The target was a cystatin domain-containing protein from Cyprinoidei, with the sequence: MRGSLLLLSALLLLESTDGNGYDQLSQHDTDIIDKAIKAANEGHGKTKHLDFDSILTVNYDKRMFNVLLKPTTCDRTEPFVHRKECKIQNKAKPQVSCVDCRGEMTCFLLREQEKIKQTVHKCLHLRSHIAGDGTGITLAK

The starting design was a 65-residue minibinder: SLIDKFKSMSDDDKEFLFYIAKNSYSKKGAIDYFRPFVSDDDDDDDIDDDEVLELYEYIIKLLKQ

Predicted complex (target, then binder):
Amino acid sequence: MRGSLLLLSALLLLESTDGNGYDQLSQHDTDIIDKAIKAANEGHGKTKHLDFDSILTVNYDKRMFNVLLKPTTCDRTEPFVHRKECKIQNKAKPQVSCVDCRGEMTCFLLREQEKIKQTVHKCLHLRSHIAGDGTGITLAK
Amino acid sequence: SLIDKFKSMSDDDKEFLFYIAKNSYSKKGAIDYFRPFVSDDDDDDDIDDDEVLELYEYIIKLLKQ
Repeated sequence: MRGSLLLLSALLLLESTDGNGYDQLSQHDTDIIDKAIKAANEGHGKTKHLDFDSILTVNYDKRMFNVLLKPTTCDRTEPFVHRKECKIQNKAKPQVSCVDCRGEMTCFLLREQEKIKQTVHKCLHLRSHIAGDGTGITLAK
Repeated sequence: SLIDKFKSMSDDDKEFLFYIAKNSYSKKGAIDYFRPFVSDDDDDDDIDDDEVLELYEYIIKLLKQ
């Protein structure tokens, strides 16, 4: 009985925050994600509210965050904030990537892959063959 | 195959996919990013999650070499 209670508690912890993991994030990370939600809905929103799907990459040393957002079941309405009740459809494709580079948030449609790549490279000071004026070492961290 | 498509990409695009795979916060995020990166605009819906996972695992294998 006592051993079963510990297992039940561990199972409940694994299930209790299951959505997109937003509730499990630090306040610092959620502050950045909230900025991304606002920027994405303002710049790239259509009929459906865009909300947090996942964190793609993070570089804490360079203060760069790249997060992915998807359309939800909710209509797009102000205020553009995280809405737990607005479900991300599991089969929906991510629509927007938002890159926060040292406080400057820029969002792109995922089809704008070259813009995303160049923004990440600039933030991380990596060389880019396409830009021609890269300053960094290829694949350097 | 998606692996064949990856092999035919420019070196710059390959390097970026290596970067994403190596530095991804989660496997889910990397897979979600890879799908639109490797598909044409009209065919995003035709790519199965298992195909994208196979590409991700191939890239991870290369990074371990």

All structures and binding changes below were predicted by computation, and none was measured.

The first variant, Y33P, was predicted to bind far worse than the starting design, which served as the initial baseline. Binder Y33, in helix 3, had rested against a hydrophobic patch formed by target L56, L110 and I116. With proline there, the binder could not be placed reliably. Proline removes the aromatic ring and a backbone hydrogen bond donor, so it may have compromised both the contact and the helix.

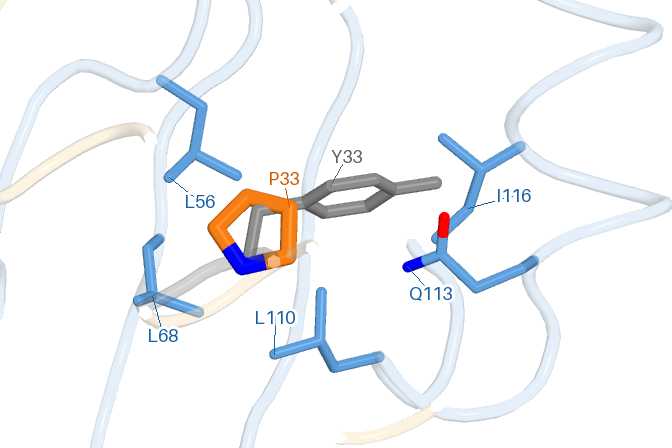
Y33P is shown with the old side chain in gray, the new one in orange, and target L56, L68, L110, Q113 and I116 in blue. Each close-up shows one of several predicted models, with close polar atoms joined by dashes; only those that persist from model to model count as bonds in the text.

Y33L was expected to be highly detrimental to binding relative to the baseline. Again, no dependable binding arrangement emerged. Leucine is hydrophobic and well suited to helices, which suggested that those properties alone could not replace the reach and flat surface of a ring between target L56, L110 and I116.

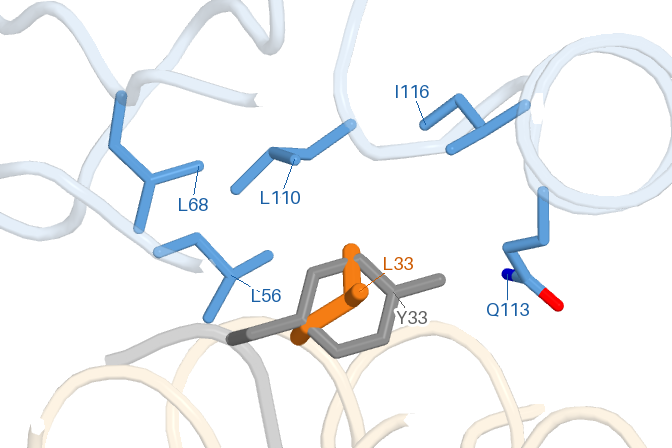
Y33L is shown among target L56, L110, Q113 and I116.

The F16W/D32W variant was predicted to bind the target less well. In binder helix 2, W16 retained the contacts of F16 with target K117 and V120 and added a hydrogen bond to Q113. In helix 3, W32 gave up the aspartate's salt bridge with target K70 and lay against the A92–P94 loop, while binder R35 lost contact with target K93. Either added bulk or the lost charge pair could have been responsible.

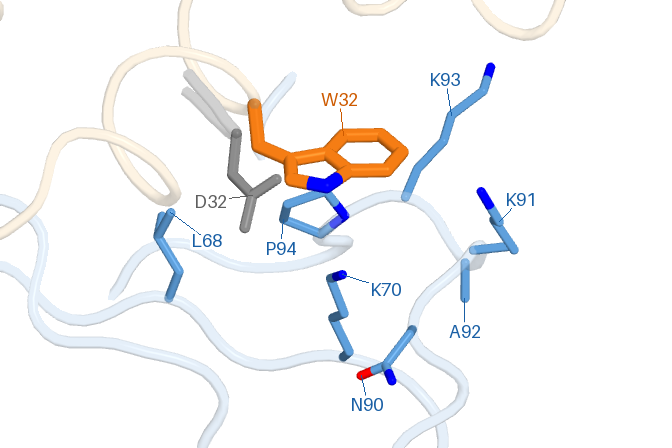
D32W is shown near target K70, A92, K93 and P94.

Y33F strengthened the predicted interaction and was carried forward. Binder F33 kept the tyrosine's contacts with target L56, L110 and I116 and added Q113, while binder F16 gained contact with target I116. Because only the hydroxyl was removed, this largely nonpolar site appeared to prefer a ring with no polar group to bury.

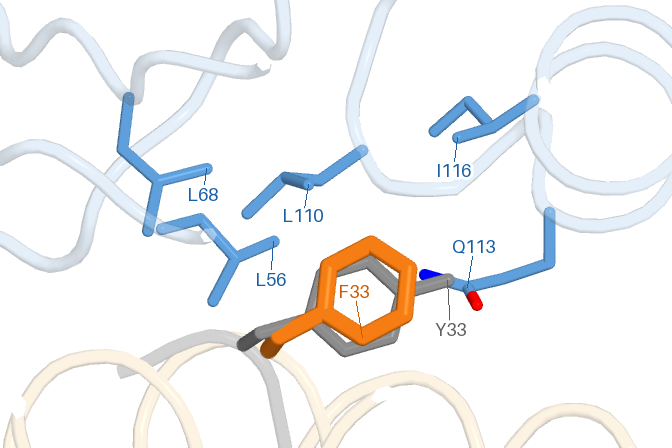
Y33F is shown with target L56, L110, Q113 and I116.

When binding was computed for D12F/Y25F/D32G, it was weaker than for the new baseline. In helix 2, F12 lay against target K117, H121 and S128 but lacked the aspartate's salt bridge to K117 and hydrogen bond to S128. Binder loop residue F25 preserved the tyrosine's contacts with target I55 and V58 and its backbone hydrogen bond with L56. G32 only grazed target P94, which D32 had contacted. Lost polar bonds or a glycine in helix 3 were plausible causes, but were not separated.

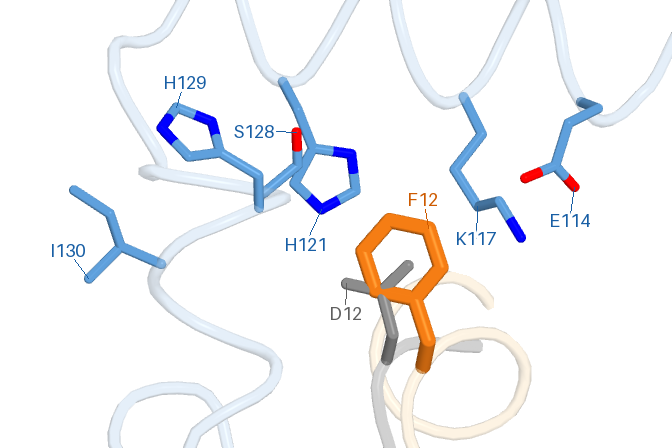
D12F is shown beside target E114, K117, H121 and S128.

Next came L55A, which worsened predicted binding. Neither leucine nor alanine at this position in binder helix 4 made sustained contact with the target, so the interface did not explain the result. The leucine may have helped support the binder's own fold.

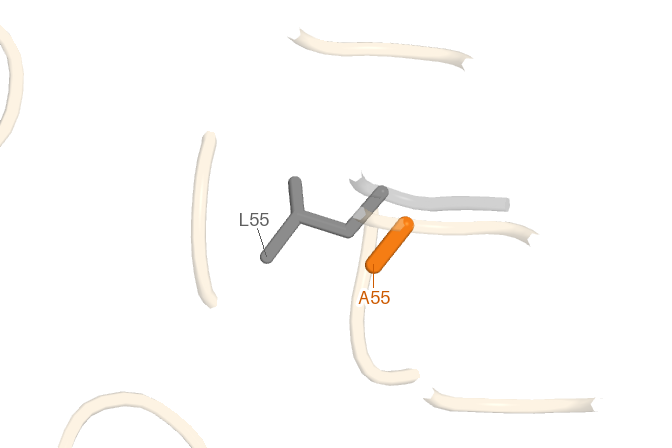
L55A is shown with no target residue near enough to be drawn.

N23L/S24A/D45N was expected to be strongly detrimental relative to the baseline. All three original binder residues had only brushed the target. L23, at the end of helix 2, now met target T57; in the loops, A24 remained marginal and N45 formed a hydrogen bond with target K93. However, binder D12 and F16 lost packing against target K117 and I116, respectively. Helix 2 may have been seated less well, although the contacts did not clearly account for so large a drop.

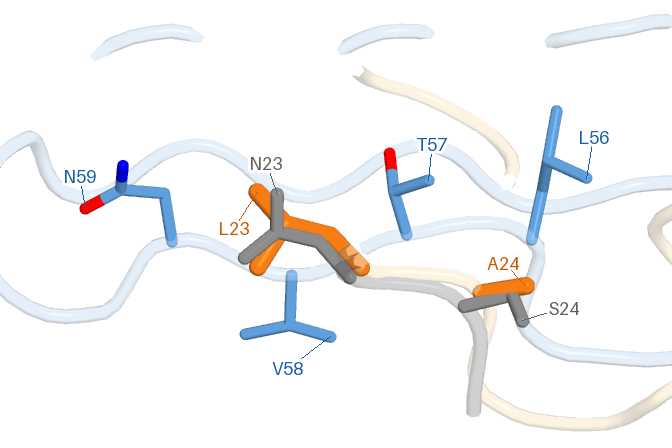
N23L/S24A is shown alongside target L56, T57, V58 and N59.

The E15R/F16S variant was predicted to bind far worse. Binder E15 had been only marginally in reach of target R127 and H129, whereas F16 had sat against I116, K117 and V120 on a target helix. The variant had no reliably modelled position on the target. Serine removed a substantial hydrophobic surface and arginine introduced positive charge near a basic region, either of which could have contributed.

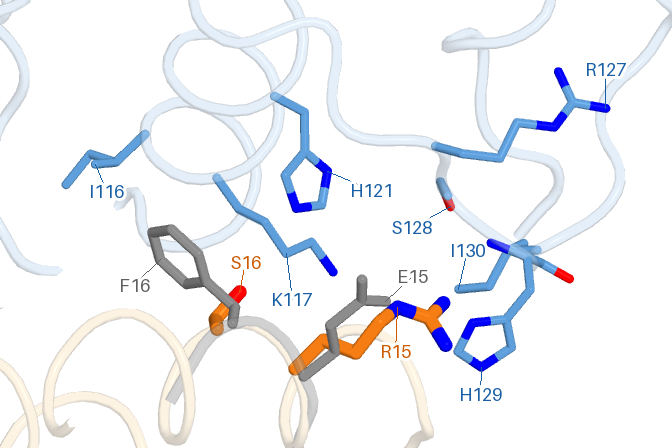
E15R/F16S is overlaid on the earlier design's pose, with target I116, K117, H121, R127 and H129.

D11N/F33H/P36N greatly weakened the modelled interaction. Binder position 11 stayed away from the target, and N36 met target L110 as the proline had. H33 kept target L56 and formed a hydrogen bond with Q113, but lost L110 and I116. Binder I20 and D32 also lost their contacts with target L56 and P94, respectively. A smaller, more polar ring in the hydrophobic patch was a likely contributor, though it was not tested alone.

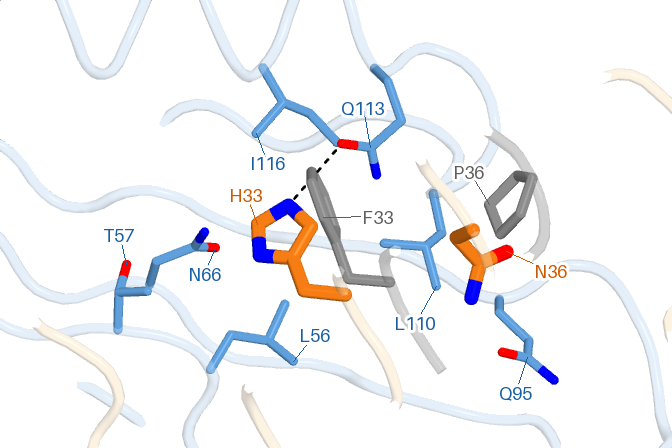
F33H/P36N is shown with target L56, L110, Q113 and I116.

Computed binding for P36E/F37A/L53E was much stronger than for the baseline, and all three mutations were carried forward. In helix 3, E36 maintained the proline's contact with target L110 and added a salt bridge to K93. A37 replaced the ring's contact with target Q113 with a backbone hydrogen bond, while position 53 in binder helix 4 remained outside the interface. Binder D32 left target P94 and paired with K70. Better charge matching and removal of a helical proline may both have helped, but no single mutation could be credited.

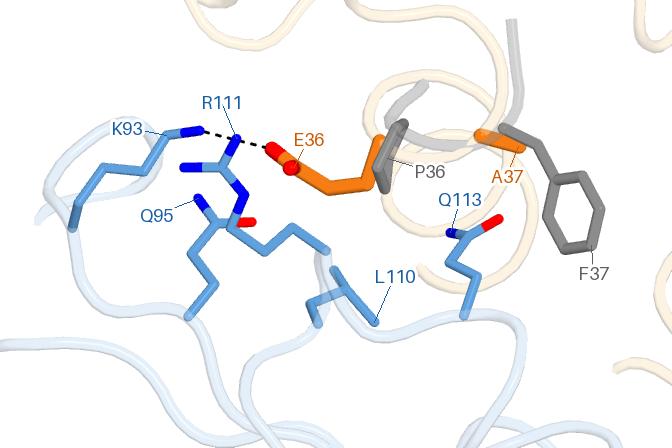
P36E/F37A is shown near target K93, L110, R111 and Q113.

The following variant, E15D/F16M, reduced predicted binding. The shorter D15 lost the glutamate's contact with target H129, and M16 kept target K117 and V120 but no longer reached H121. Binder F33 also lost a backbone hydrogen bond to target Q113. Although charge and hydrophobic character were conserved, side-chain length or shape appeared to matter in this part of helix 2.

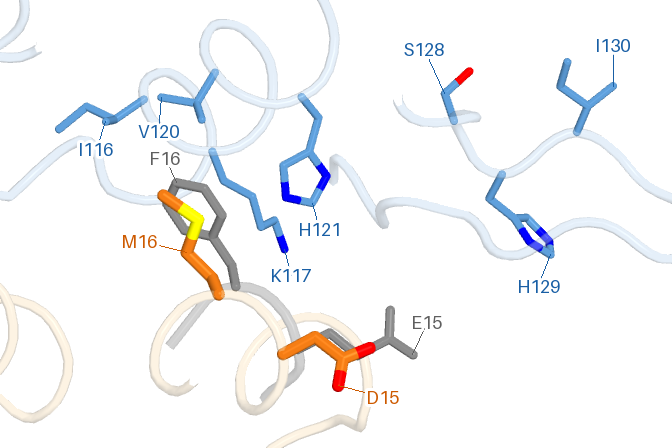
E15D/F16M is shown beside target K117, V120, H121 and H129.

Relative to the baseline, D12A/D32L/A37Y was expected to be severely detrimental to binding. A12 lost the salt bridge to target K117 and scarcely reached that residue. L32 exchanged the salt bridge to target K70 for nonpolar contact with L68, K70 and L110. Y37 leaned on target Q113, but the backbone hydrogen bonds to that residue from binder positions 33 and 37 disappeared. The added packing apparently could not compensate for the lost polar interactions.

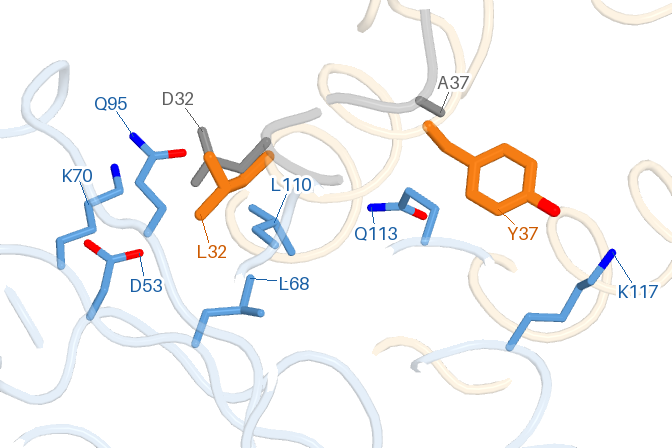
D32L/A37Y is shown with target L68, K70, L110 and Q113.

The Y25R/I47A variant was predicted to bind better, and it became the baseline. R25 preserved the backbone hydrogen bond with target L56 and the contact with I55, and reached V58, which Y25 had not contacted in the preceding baseline. Arginine's long aliphatic stem can cover hydrophobic residues while its charged tip stays exposed. Binder loop position 47 had no lasting target contact before or after, but neighbouring D46 gained a salt bridge with target K93. Binder S24 also gained a hydrogen bond to the backbone of target L56, so either loop could have supplied the improvement.

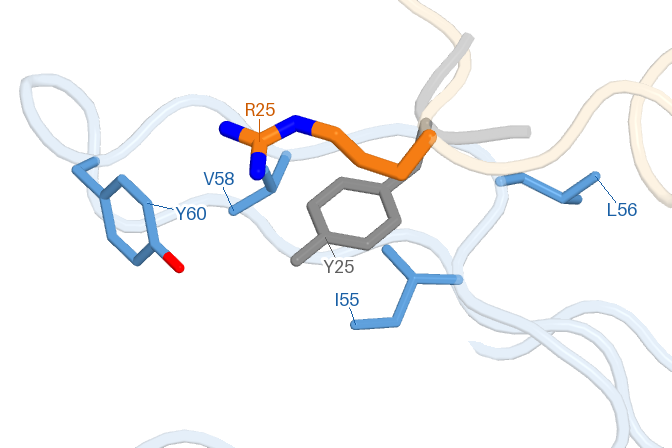
Y25R is shown alongside target I55, L56, V58 and Y60.

K28S/I31M/E36N left the predicted interaction about unchanged and was not retained. Within helix 3, S28 lost the lysine's salt bridge with target D53 but also its proximity to the like-charged K70, and position 31 remained out of contact. N36 kept target L110 and R111 without the salt bridge to K93. Binder S24 and A37 gained packing against target L56 and Q113, respectively. Gains and losses may have cancelled, and neither salt bridge seemed indispensable in this combination.

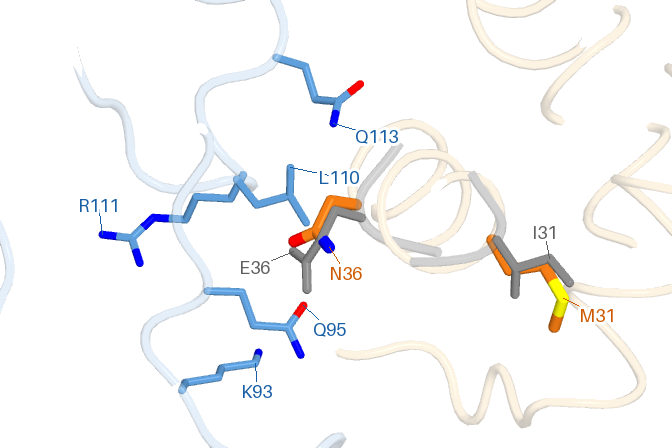
I31M/E36N is shown with target K93, L110, R111 and Q113.

For F16W/S24W, computed binding was far weaker than for the baseline. W16 again formed a hydrogen bond with target Q113, and it gained I116 while losing H121. W24 lay against target L56 and T57 but gave up the serine's hydrogen bond to the L56 backbone. Binder D12 and Y19 lost packing against target K117 and T57, respectively, suggesting that the large rings were accommodated at their neighbours' expense.

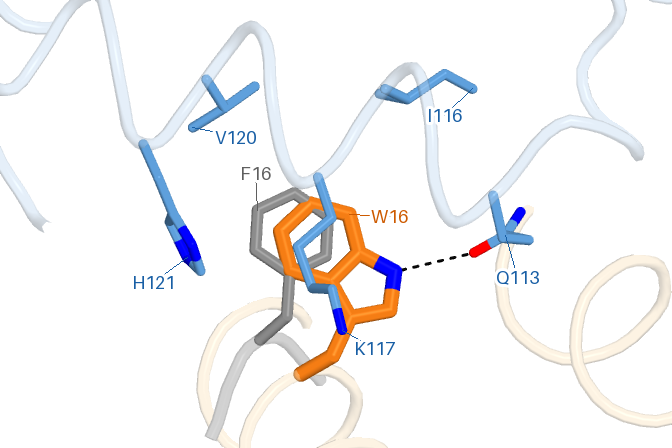
F16W is shown among target Q113, I116, K117, V120 and H121.

The single mutation D11E made little difference to predicted binding, and the baseline was kept. Neither acidic side chain engaged the target consistently. Binder D32 lost contact with target L68 without apparent cost, and the result was consistent with a conservative exchange outside the interface.

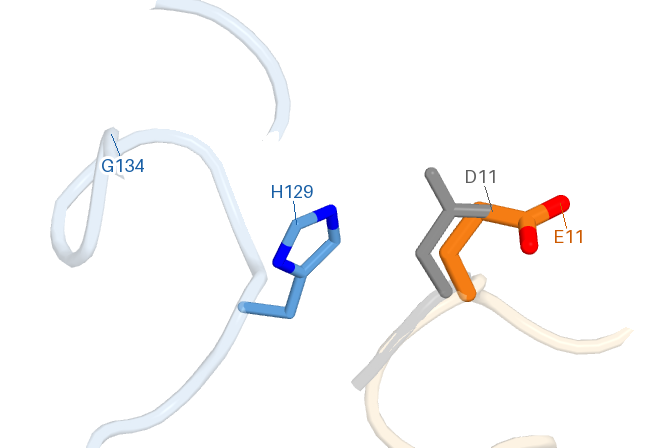
D11E is shown with target H129 and G134.

Y19F/F33V was expected to be detrimental to binding. In helix 2, F19 kept the tyrosine's contacts with target T57, V120 and L124 but lost I137. V33 retained target L56 and the backbone hydrogen bond to Q113, but no longer lay against L110, Q113 or I116. Binder F16 also lost target V120 and H121. Poor filling of the patch by valine fitted the earlier results at position 33, although a cost from Y19F could not be excluded.

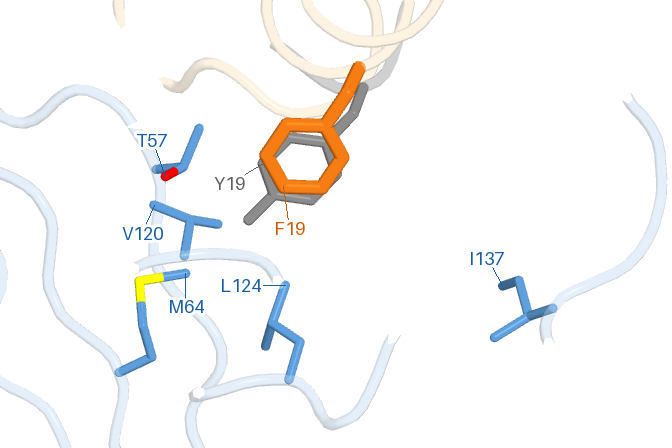
Y19F is shown near target T57, M64, V120, L124 and I137.

The best design was Y25R/Y33F/P36E/F37A/I47A/L53E, which had a confidently modelled interface and was predicted to bind far better than the starting design.

Its sequence was: SLIDKFKSMSDDDKEFLFYIAKNSRSKKGAIDFFREAVSDDDDDDDADDDEVEELYEYIIKLLKQ

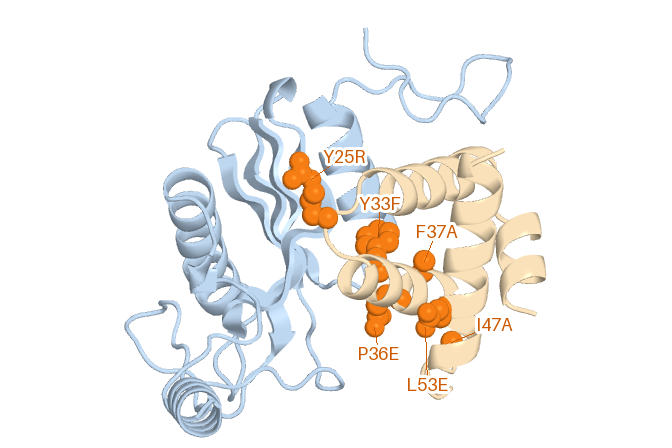
The final complex is shown with the target in pale blue, the binder in pale orange, and side chains that differ from the start as orange spheres.

Overall, the predictions favored an aromatic centre with polar contacts around it. At binder position 33, phenylalanine best suited the patch of target L56, L110 and I116. Binder F16 and Y19 covered the target helix around K117, V120, H121 and L124. Binder S24 and R25 formed hydrogen bonds to the target strand's backbone at L56, with the arginine also covering I55 and V58. Acidic side chains matched the surrounding target lysines: binder D12 and D13 paired with K117, D32 with K70, E36 and D46 with K93, and D49 with K91. Glutamate at binder position 36 and a small residue at 37 belonged to the largest gain, although asparagine at 36 was tolerated in one combination.

The predictions argued against smaller or more polar residues at binder position 33, and against trimming binder L55 despite its lack of steady target contact. Every variant that replaced binder F16 or S24, or removed the charge of D12 or D32, also fared worse, although each carried other mutations. Adding hydrophobic bulk at the expense of existing salt bridges and hydrogen bonds was consistently disfavored.